# Nanobody mutants against Spiroplasmavirus-related protein

Target, Spiroplasmavirus-related protein: MKKQTKLYKQRLEYLVNVIHQCLPAKISLFMLRKAIKLYLNHNIIDISVMEEQHFKLLVEQVKNCMLNIESESEK

Starting nanobody, numbered sequentially along the chain: EVQLVESGGGLVQTGGSLRLSCTASGSISRFLIMGWYRQVPGTQYELVAGIELQTLTNYEDSVKGRFTISRDNAKNTLYLQMNSLKPEDTGMYYCAGKSLSEPRRSWGQGTQVTVSS

The predicted pose of the binder on its target:
């Protein structure tokens, strides 16, 4: 229980900081953390039990998704 | 594979309003980023309004205060409320979303918005 809570918090903060670097600086960290928690919950993504390599992949996928808006434009 | 279908476009006079809808065949909560894009003939498309992480909204400067993006997860629908329409808002409007499970952005077929002077 507490071990999962500690790992969850560490991974959440890492993910929040990665995404924040992809967004305009004016976005509040508080609002971003809330939005990320909502996204993870809605998609049934539990970052507290994820294997380390899977978490690293998730972070890269989110980063690429947030940064890659213009480069995937085919129209 | 989530499909997106736009509706609500049409012909409207300057100063009028339209509400665009984008309905997904699956859950729109899967999309990390969703948005409305528009294309004027002979130009590249541009992001009009976006919603990221289901709650973080952003708007192109030319539409701020006139357009409102919103979503209804229960209906799997993304909306664009367009008020105080101008002729320069004329174009083909597309709903699009990007999820973690699909490397390419998903696009709808588009809905035409025409604003007459």
């Amino acid at each position: 229980m507490k071990k999962q809570t500690k790992l969850y918090k560490q991974r959440l903060e890492y993910l929040v900081n990665v995404i924040h670097q992809c967004l305009p600086a004016k976005i509040s960290l508080f609002m971003l953390r809330k939005a990320i928690k909502l996204y993870l919950n809605h998609n049934i993504i539990d970052i507290s039990v994820m294997e380390e390599q899977h978490f690293k992949l998730l972070v890269e996928q989110v980063k690429n998704c947030m940064l890659n808006i213009e480069s995937e434009s085919e129209k | 594979e989530v499909q997106l279908v736009e509706s609500g476009g049409g012909l409207v006079q300057t100063g009028g309003s339209l509400r665009l809808s984008c309905t997904a065949s699956g859950s729109i909560s899967r999309f990390l980023i969703m948005g409305w894009y528009r294309q004027v003939p002979g130009t590249q498309y541009e992001l009009v309004a976006g919603i990221e992480l289901q709650t973080l909204t952003n708007y192109e400067d030319s539409v701020k205060g006139r357009f409102t993006i919103s979503r209804d997860n229960a209906k799997n629908t993304l909306y664009l409320q367009m008020n105080s329409l101008k002729p320069e808002d004329t174009g083909m409007y597309y709903c699009a979303g990007k999820s973690l499970s699909e490397p390419r952005r998903s696009w709808g077929q588009g809905t035409q918005v025409t604003v007459s002077s």

All structures and outcomes here came from computational prediction, and none was measured in a lab.

## Leucine 56 to glutamine

The starting design, the first parent sequence, had no reliable pose on the target, so its CDR2 residue Leu56 had no assignable contacts. Here glutamine lowered predicted binding. The mutant could not be placed reliably either, leaving no structural explanation, and leucine stayed.

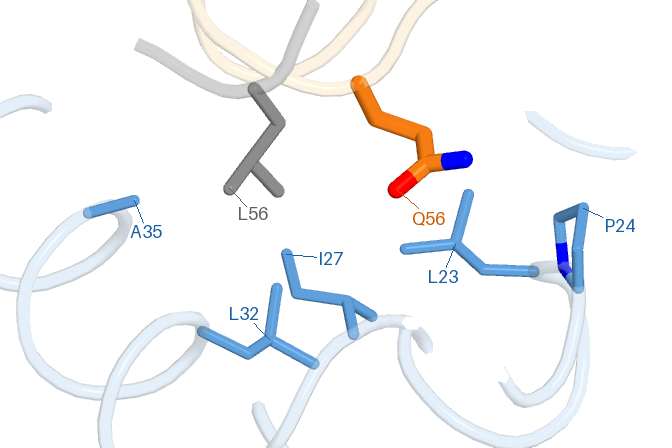
Leucine 56 to glutamine, with the old side chain in gray, the new one in orange, and target residues including Ile27, Leu32 and Ala35 in blue. The close-ups each come from a single predicted structure, whose polar contacts are dashed; the text follows the consensus of the predictions, so the two can differ.

## Leucine 100 to arginine

The nanobody's Leu100, in CDR3, likewise had no known partners. With arginine in its place, predicted binding went down. The pose remained uncertain, so the loss could not be traced to any contact, and the mutation was dropped.

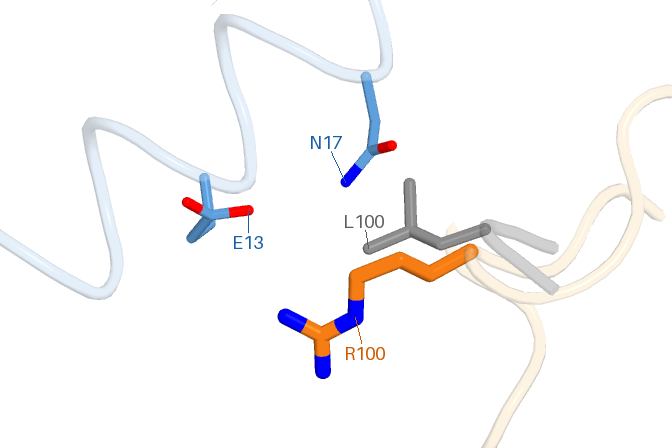
Leucine 100 to arginine, with the old binder overlaid on the new pose and target Glu13 and Asn17 drawn.

## Glutamate 52 to valine

Glu52 lay in CDR2 of the same unplaced parent sequence. For valine, the model expected binding to rise sharply. The nanobody now had a defined pose, with Val52 against target Leu23 and Met66. Burying a charged carboxylate among such nonpolar side chains is costly, so a small hydrophobic residue probably let this surface close. The mutant became the parent sequence.

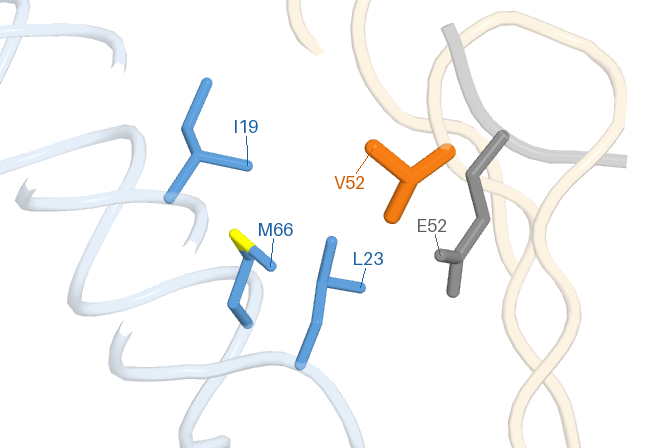
Glutamate 52 to valine, with target Ile19, Leu23 and Met66.

## Leucine 53 to methionine

Leu53, the next CDR2 residue, rested on Ala35, Ile36 and Tyr39 of a target helix. Against this target, methionine made for a much worse predicted binder. It kept those partners and also reached target Ile19, so the contacts did not explain the loss, although ordering a more flexible side chain may have carried a cost. Leucine was retained.

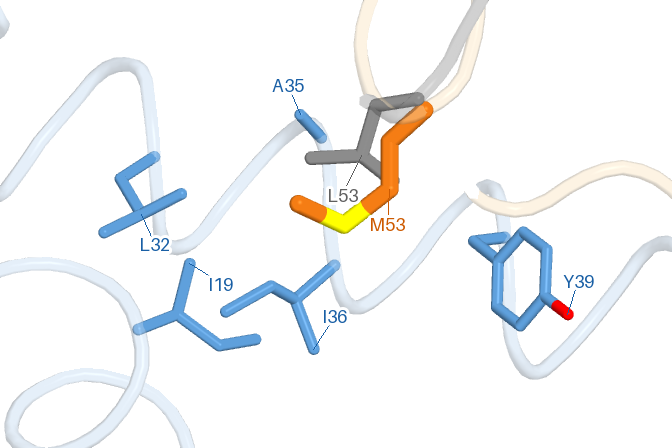
Leucine 53 to methionine, with target Ile19, Ala35, Ile36 and Tyr39.

## Asparagine 58 to leucine

Asn58, in CDR2, made no consistent contact with the target. Here leucine raised predicted binding.

The new side chain lay against Pro24 in a target loop, and the pose shifted. The nanobody's Leu32 picked up target Cys65 and Met66, its Ile33 moved from Val62 and Cys65 to Ile69, and its Lys98 lost a hydrogen bond to Gln61. Leucine probably suited the nonpolar proline ring better than an amide did, though the repositioning may also have contributed. The parent sequence now carried Val52 and Leu58.

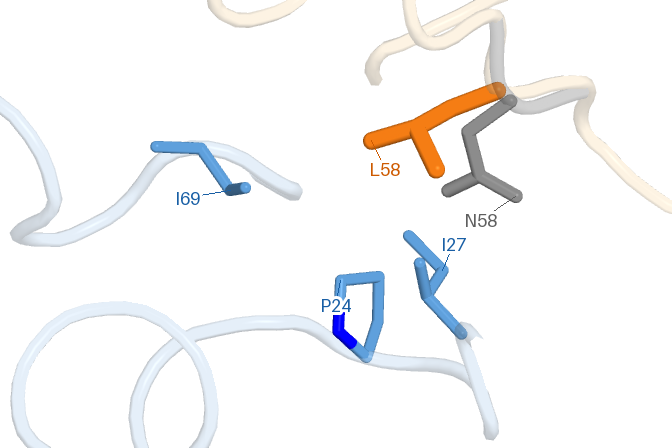
Asparagine 58 to leucine, with the old binder overlaid on the new pose and target Pro24, Ile27 and Ile69 drawn.

## Isoleucine 33 to phenylalanine

Ile33, in CDR1, touched Ile69 in the target's C-terminal tail. On changing it to phenylalanine, modelled binding went down. The ring still met Ile69, while the nanobody's Leu100 traded target Tyr39 for target Leu58. The bulkier residue may have nudged CDR3 out of position. The mutation was not kept.

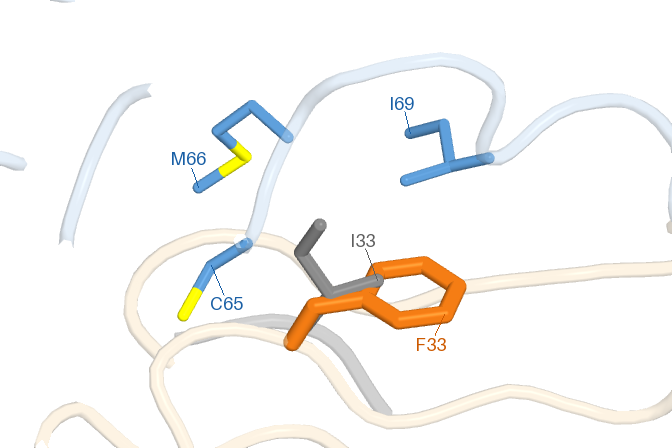
Isoleucine 33 to phenylalanine, with target Cys65, Met66 and Ile69.

## Leucine 100 to phenylalanine

In the parent sequence, Leu100 now sat among target Tyr39, Gln61 and Val62. For phenylalanine, the model expected binding to fall. The ring retained those neighbors and added target Ile45 and Leu58. Wider contact was evidently not enough, perhaps because a rigid, flat ring fitted between the helices less well than leucine, which stayed.

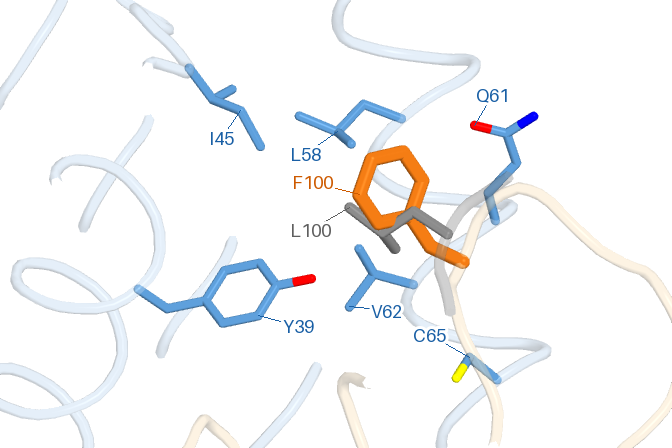
Leucine 100 to phenylalanine, with target Tyr39, Ile45, Leu58, Gln61 and Val62.

## Arginine 105 to methionine

Arg105, in CDR3, formed a salt bridge with target Glu72 and a hydrogen bond to the backbone of target Asn68. Methionine made for a far weaker binder in the prediction.

It lay against Glu72 but could replace neither polar interaction. Backbone hydrogen bonds from framework Tyr45 and Leu47 to target Glu72 and Glu70 also disappeared. The nanobody's Leu32 lost Met66, although its Ile33 gained Cys65. Arginine probably held the acidic tail where it could pair with the framework, and it was retained.

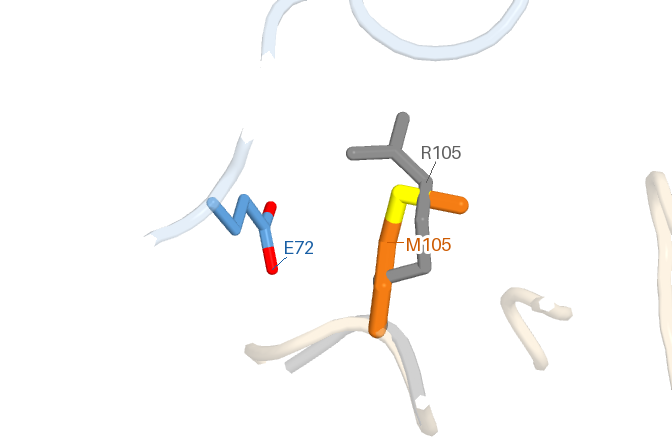
Arginine 105 to methionine, with the old binder overlaid on the new pose and target Glu72 drawn.

## Isoleucine 33 to methionine

The nanobody's Ile33 still had target Ile69 as its partner. Here methionine lowered predicted binding greatly.

Contact with Ile69 survived. The nanobody's Gln54 gained target Tyr39, its Leu58 gained Ile27 and its Asp61 formed a salt bridge with Lys26, but its Leu100 again lost Tyr39. Together with the phenylalanine mutant, this suggested that isoleucine's compact, branched shape mattered beyond its hydrophobicity. The parent sequence was unchanged.

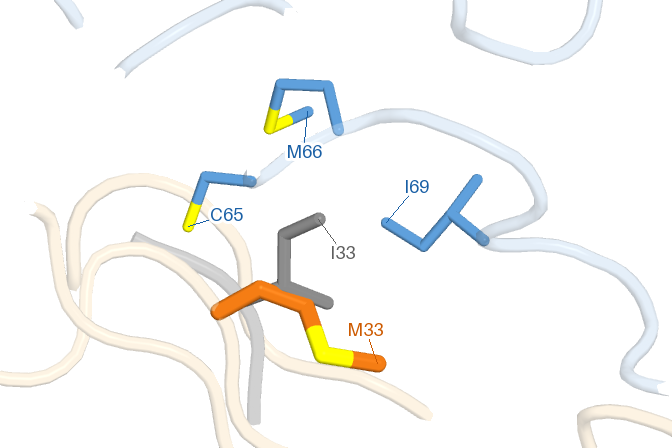
Isoleucine 33 to methionine, with target Cys65, Met66 and Ile69.

## Leucine 58 to phenylalanine

The nanobody's Leu58 leaned on target Pro24. With phenylalanine there, predicted binding went down steeply. The ring touched both Pro24 and target Ile69, and the nanobody's Ile33 gained Cys65. These additions did not account for the decline, though the ring may have crowded the tail at Ile69. Leucine stayed.

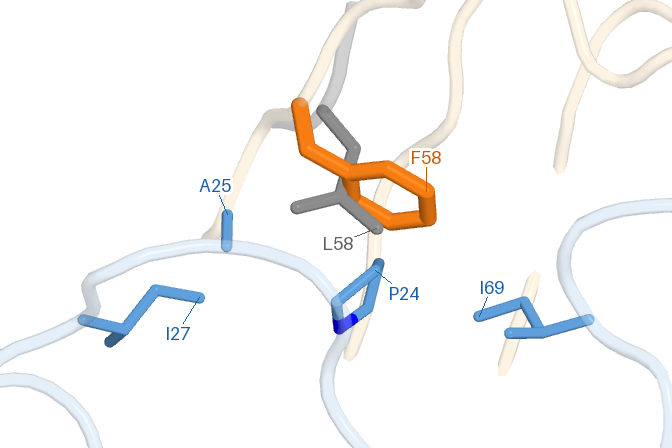
Leucine 58 to phenylalanine, with target Pro24, Ile27 and Ile69.

## Leucine 53 to phenylalanine

The nanobody's Leu53 covered target Ala35, Ile36 and Tyr39. For phenylalanine, the model expected binding to hold about level.

The ring extended to target Ile19, Leu32 and Val62. The nanobody's Gln54, Leu58 and Asp61 gained Tyr39, Ile27 and Lys26, respectively. However, its Ser29 and Arg30 lost backbone hydrogen bonds to target Asn43 and Tyr39, and its Val52 left Leu23. The gains and losses may have canceled, and the mutation was not carried forward.

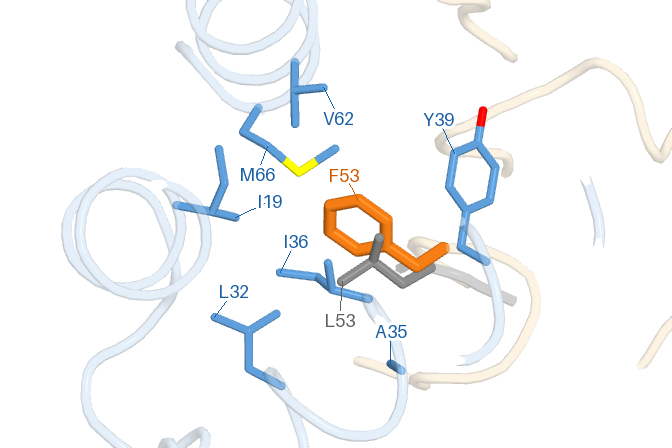
Leucine 53 to phenylalanine, with target Ile19, Leu32, Ala35, Ile36, Tyr39 and Val62.

## Leucine 58 to aspartate

This mutation again replaced the CDR2 leucine that met target Pro24. Aspartate made for a much worse predicted binder.

It only grazed Pro24. The nanobody's Val52 lost Leu23, and the backbone pairing of its Tyr45 and Leu47 with the target's tail broke, while its Ile33 gained Cys65. A short, charged side chain probably could not cover this nonpolar loop, in keeping with leucine's advantage over asparagine. The mutant was set aside.

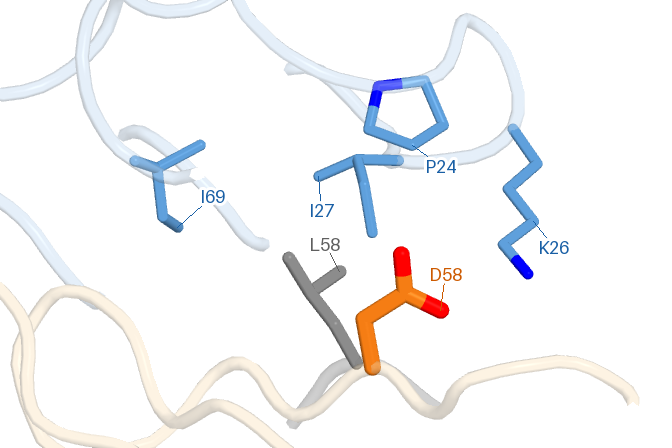
Leucine 58 to aspartate, with target Pro24, Lys26, Ile27 and Ile69.

## Leucine 100 to aspartate

The nanobody's Leu100 was nestled against target Tyr39, Gln61 and Val62. Here aspartate sharply lowered modelled binding.

It made only glancing contact with Tyr39, Gln61 and Cys65. In CDR1, Ser29 and Arg30 lost their backbone hydrogen bonds to the target, and Leu32 lost target Met66. New contacts from the nanobody's Leu53, Leu58 and Asp61 did not compensate. The site seemed to need a nonpolar residue of about leucine's size, so that both charge and extra bulk were costly. Leucine remained.

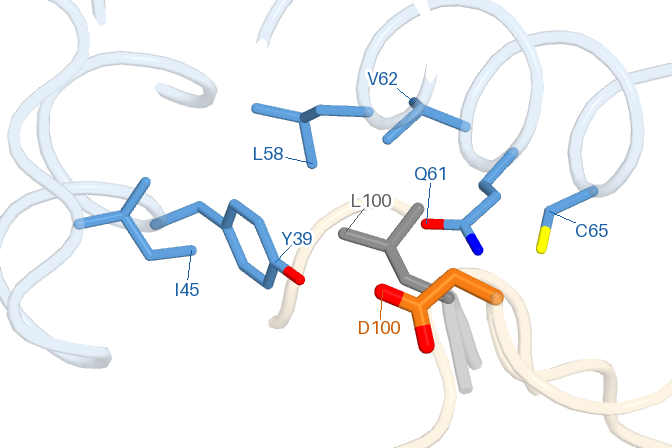
Leucine 100 to aspartate, with target Tyr39, Gln61, Val62 and Cys65.

## Valine 52 to phenylalanine

The nanobody's Val52 touched target Leu23. With phenylalanine, predicted binding went down by a wide margin. The ring contacted target Ile19, Leu23 and Met66, while the nanobody's Lys98 lost its hydrogen bond to the Asn64 backbone. Given valine's advantage over glutamate as well, this spot probably called for a residue that was both nonpolar and small. Valine was kept.

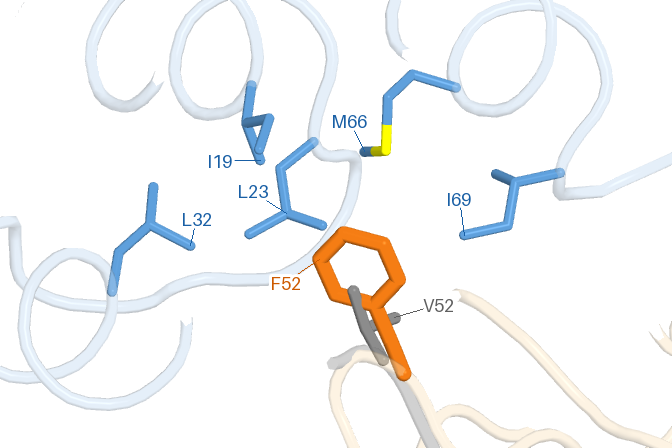
Valine 52 to phenylalanine, with target Ile19, Leu23 and Met66.

## Lysine 98 to alanine

Lys98, in CDR3, donated a hydrogen bond to the backbone of target Asn64 and lay against Cys65. For alanine, the model expected binding to rise.

Ala98 gave up that bond but still touched Cys65. The nanobody's Ile33 gained Cys65 too, framework Tyr37 met target Ile69, and framework Gln44 formed a hydrogen bond to Ser71, while Ser29 lost its bond to Asn43. Removing a long, charged side chain probably let the helix end and tail settle closer to the nanobody. Ala98 joined Val52 and Leu58 in the parent sequence.

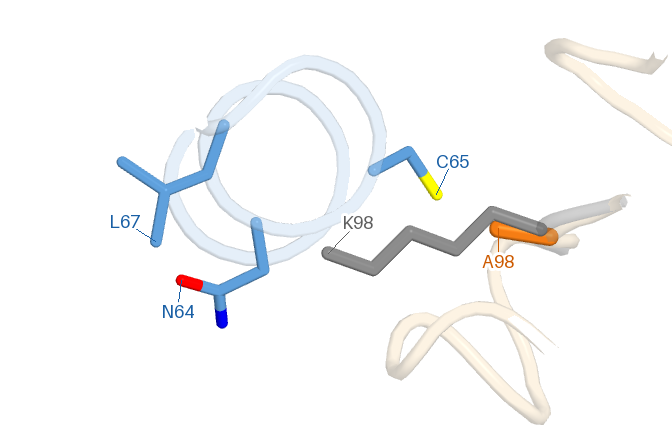
Lysine 98 to alanine, with target Asn64, Cys65 and Leu67.

## Leucine 56 to tryptophan

The nanobody's Leu56 now lay on target Met31, Leu32 and Ala35. Tryptophan made for a worse predicted binder.

The indole kept these partners and reached target Ile27, but the pose shifted. The nanobody's Leu32 exchanged Cys65 and Met66 for Ile19, its Ile33 exchanged Ile69 for Met66, and its Ser29 regained the bond to Asn43. The large ring may have levered CDR1 out of its preferred seat. Leucine, which had also fared better than glutamine, stayed.

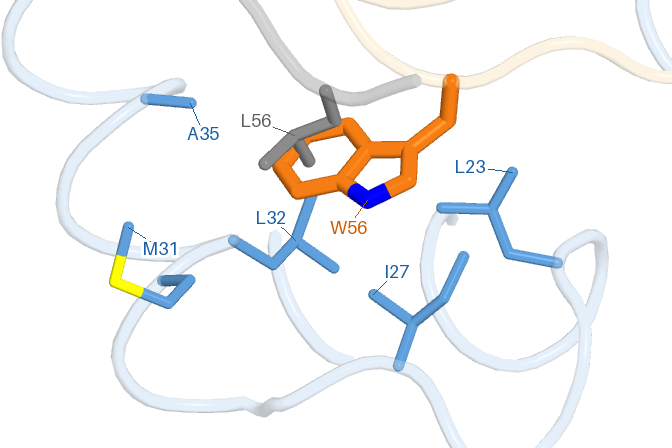
Leucine 56 to tryptophan, with target Ile27, Met31, Leu32 and Ala35.

## Resulting design and target preferences

The best design combined glutamate 52 to valine, asparagine 58 to leucine and lysine 98 to alanine. It had a confidently modelled interface and far better predicted binding than the start.

Final sequence: EVQLVESGGGLVQTGGSLRLSCTASGSISRFLIMGWYRQVPGTQYELVAGIVLQTLTLYEDSVKGRFTISRDNAKNTLYLQMNSLKPEDTGMYYCAGASLSEPRRSWGQGTQVTVSS

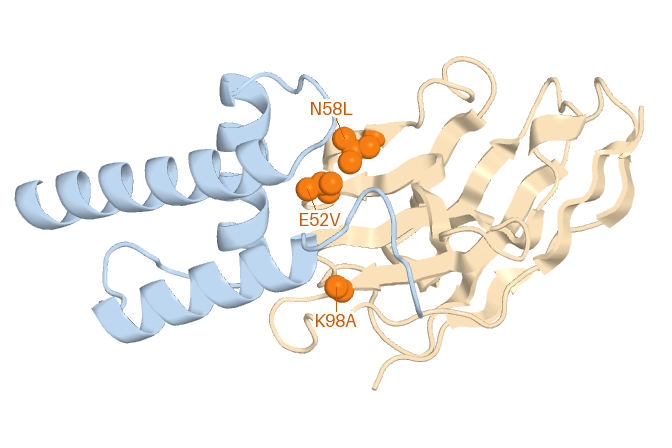
The final complex, with the target in pale blue, the nanobody in pale orange and the side chains that differ from the start as orange spheres.

The predictions favored modestly sized aliphatic residues on the target's hydrophobic face. In CDR2, these were Val52 against target Leu23 and Met66, Leu53 and Leu56 along the helix from Met31 to Tyr39, and Leu58 against Pro24 and Ile27. In CDR1, Leu32 covered target Tyr39, Val62, Cys65 and Met66, and Ile33 met Cys65 and Ile69. In CDR3, the model preferred a small Ala98 beside target Cys65, and Leu100 against target Leu58, Gln61 and Val62.

The acidic tail appeared to need polar partners. The nanobody's Arg105 formed a salt bridge with target Glu72 and, in the final model, a hydrogen bond to the Leu67 backbone. Framework Tyr45 and Leu47 paired with the tail backbone, supported by hydrogen bonds from Tyr37, Gln44 and Glu46.

The predictions argued against charged or polar residues at nanobody positions 52, 56, 58 and 100, methionine at 33 or 53, and removal of Arg105. Aromatic replacements often touched more of the target, yet lowered predicted binding everywhere they were tried except position 53, where phenylalanine only broke even.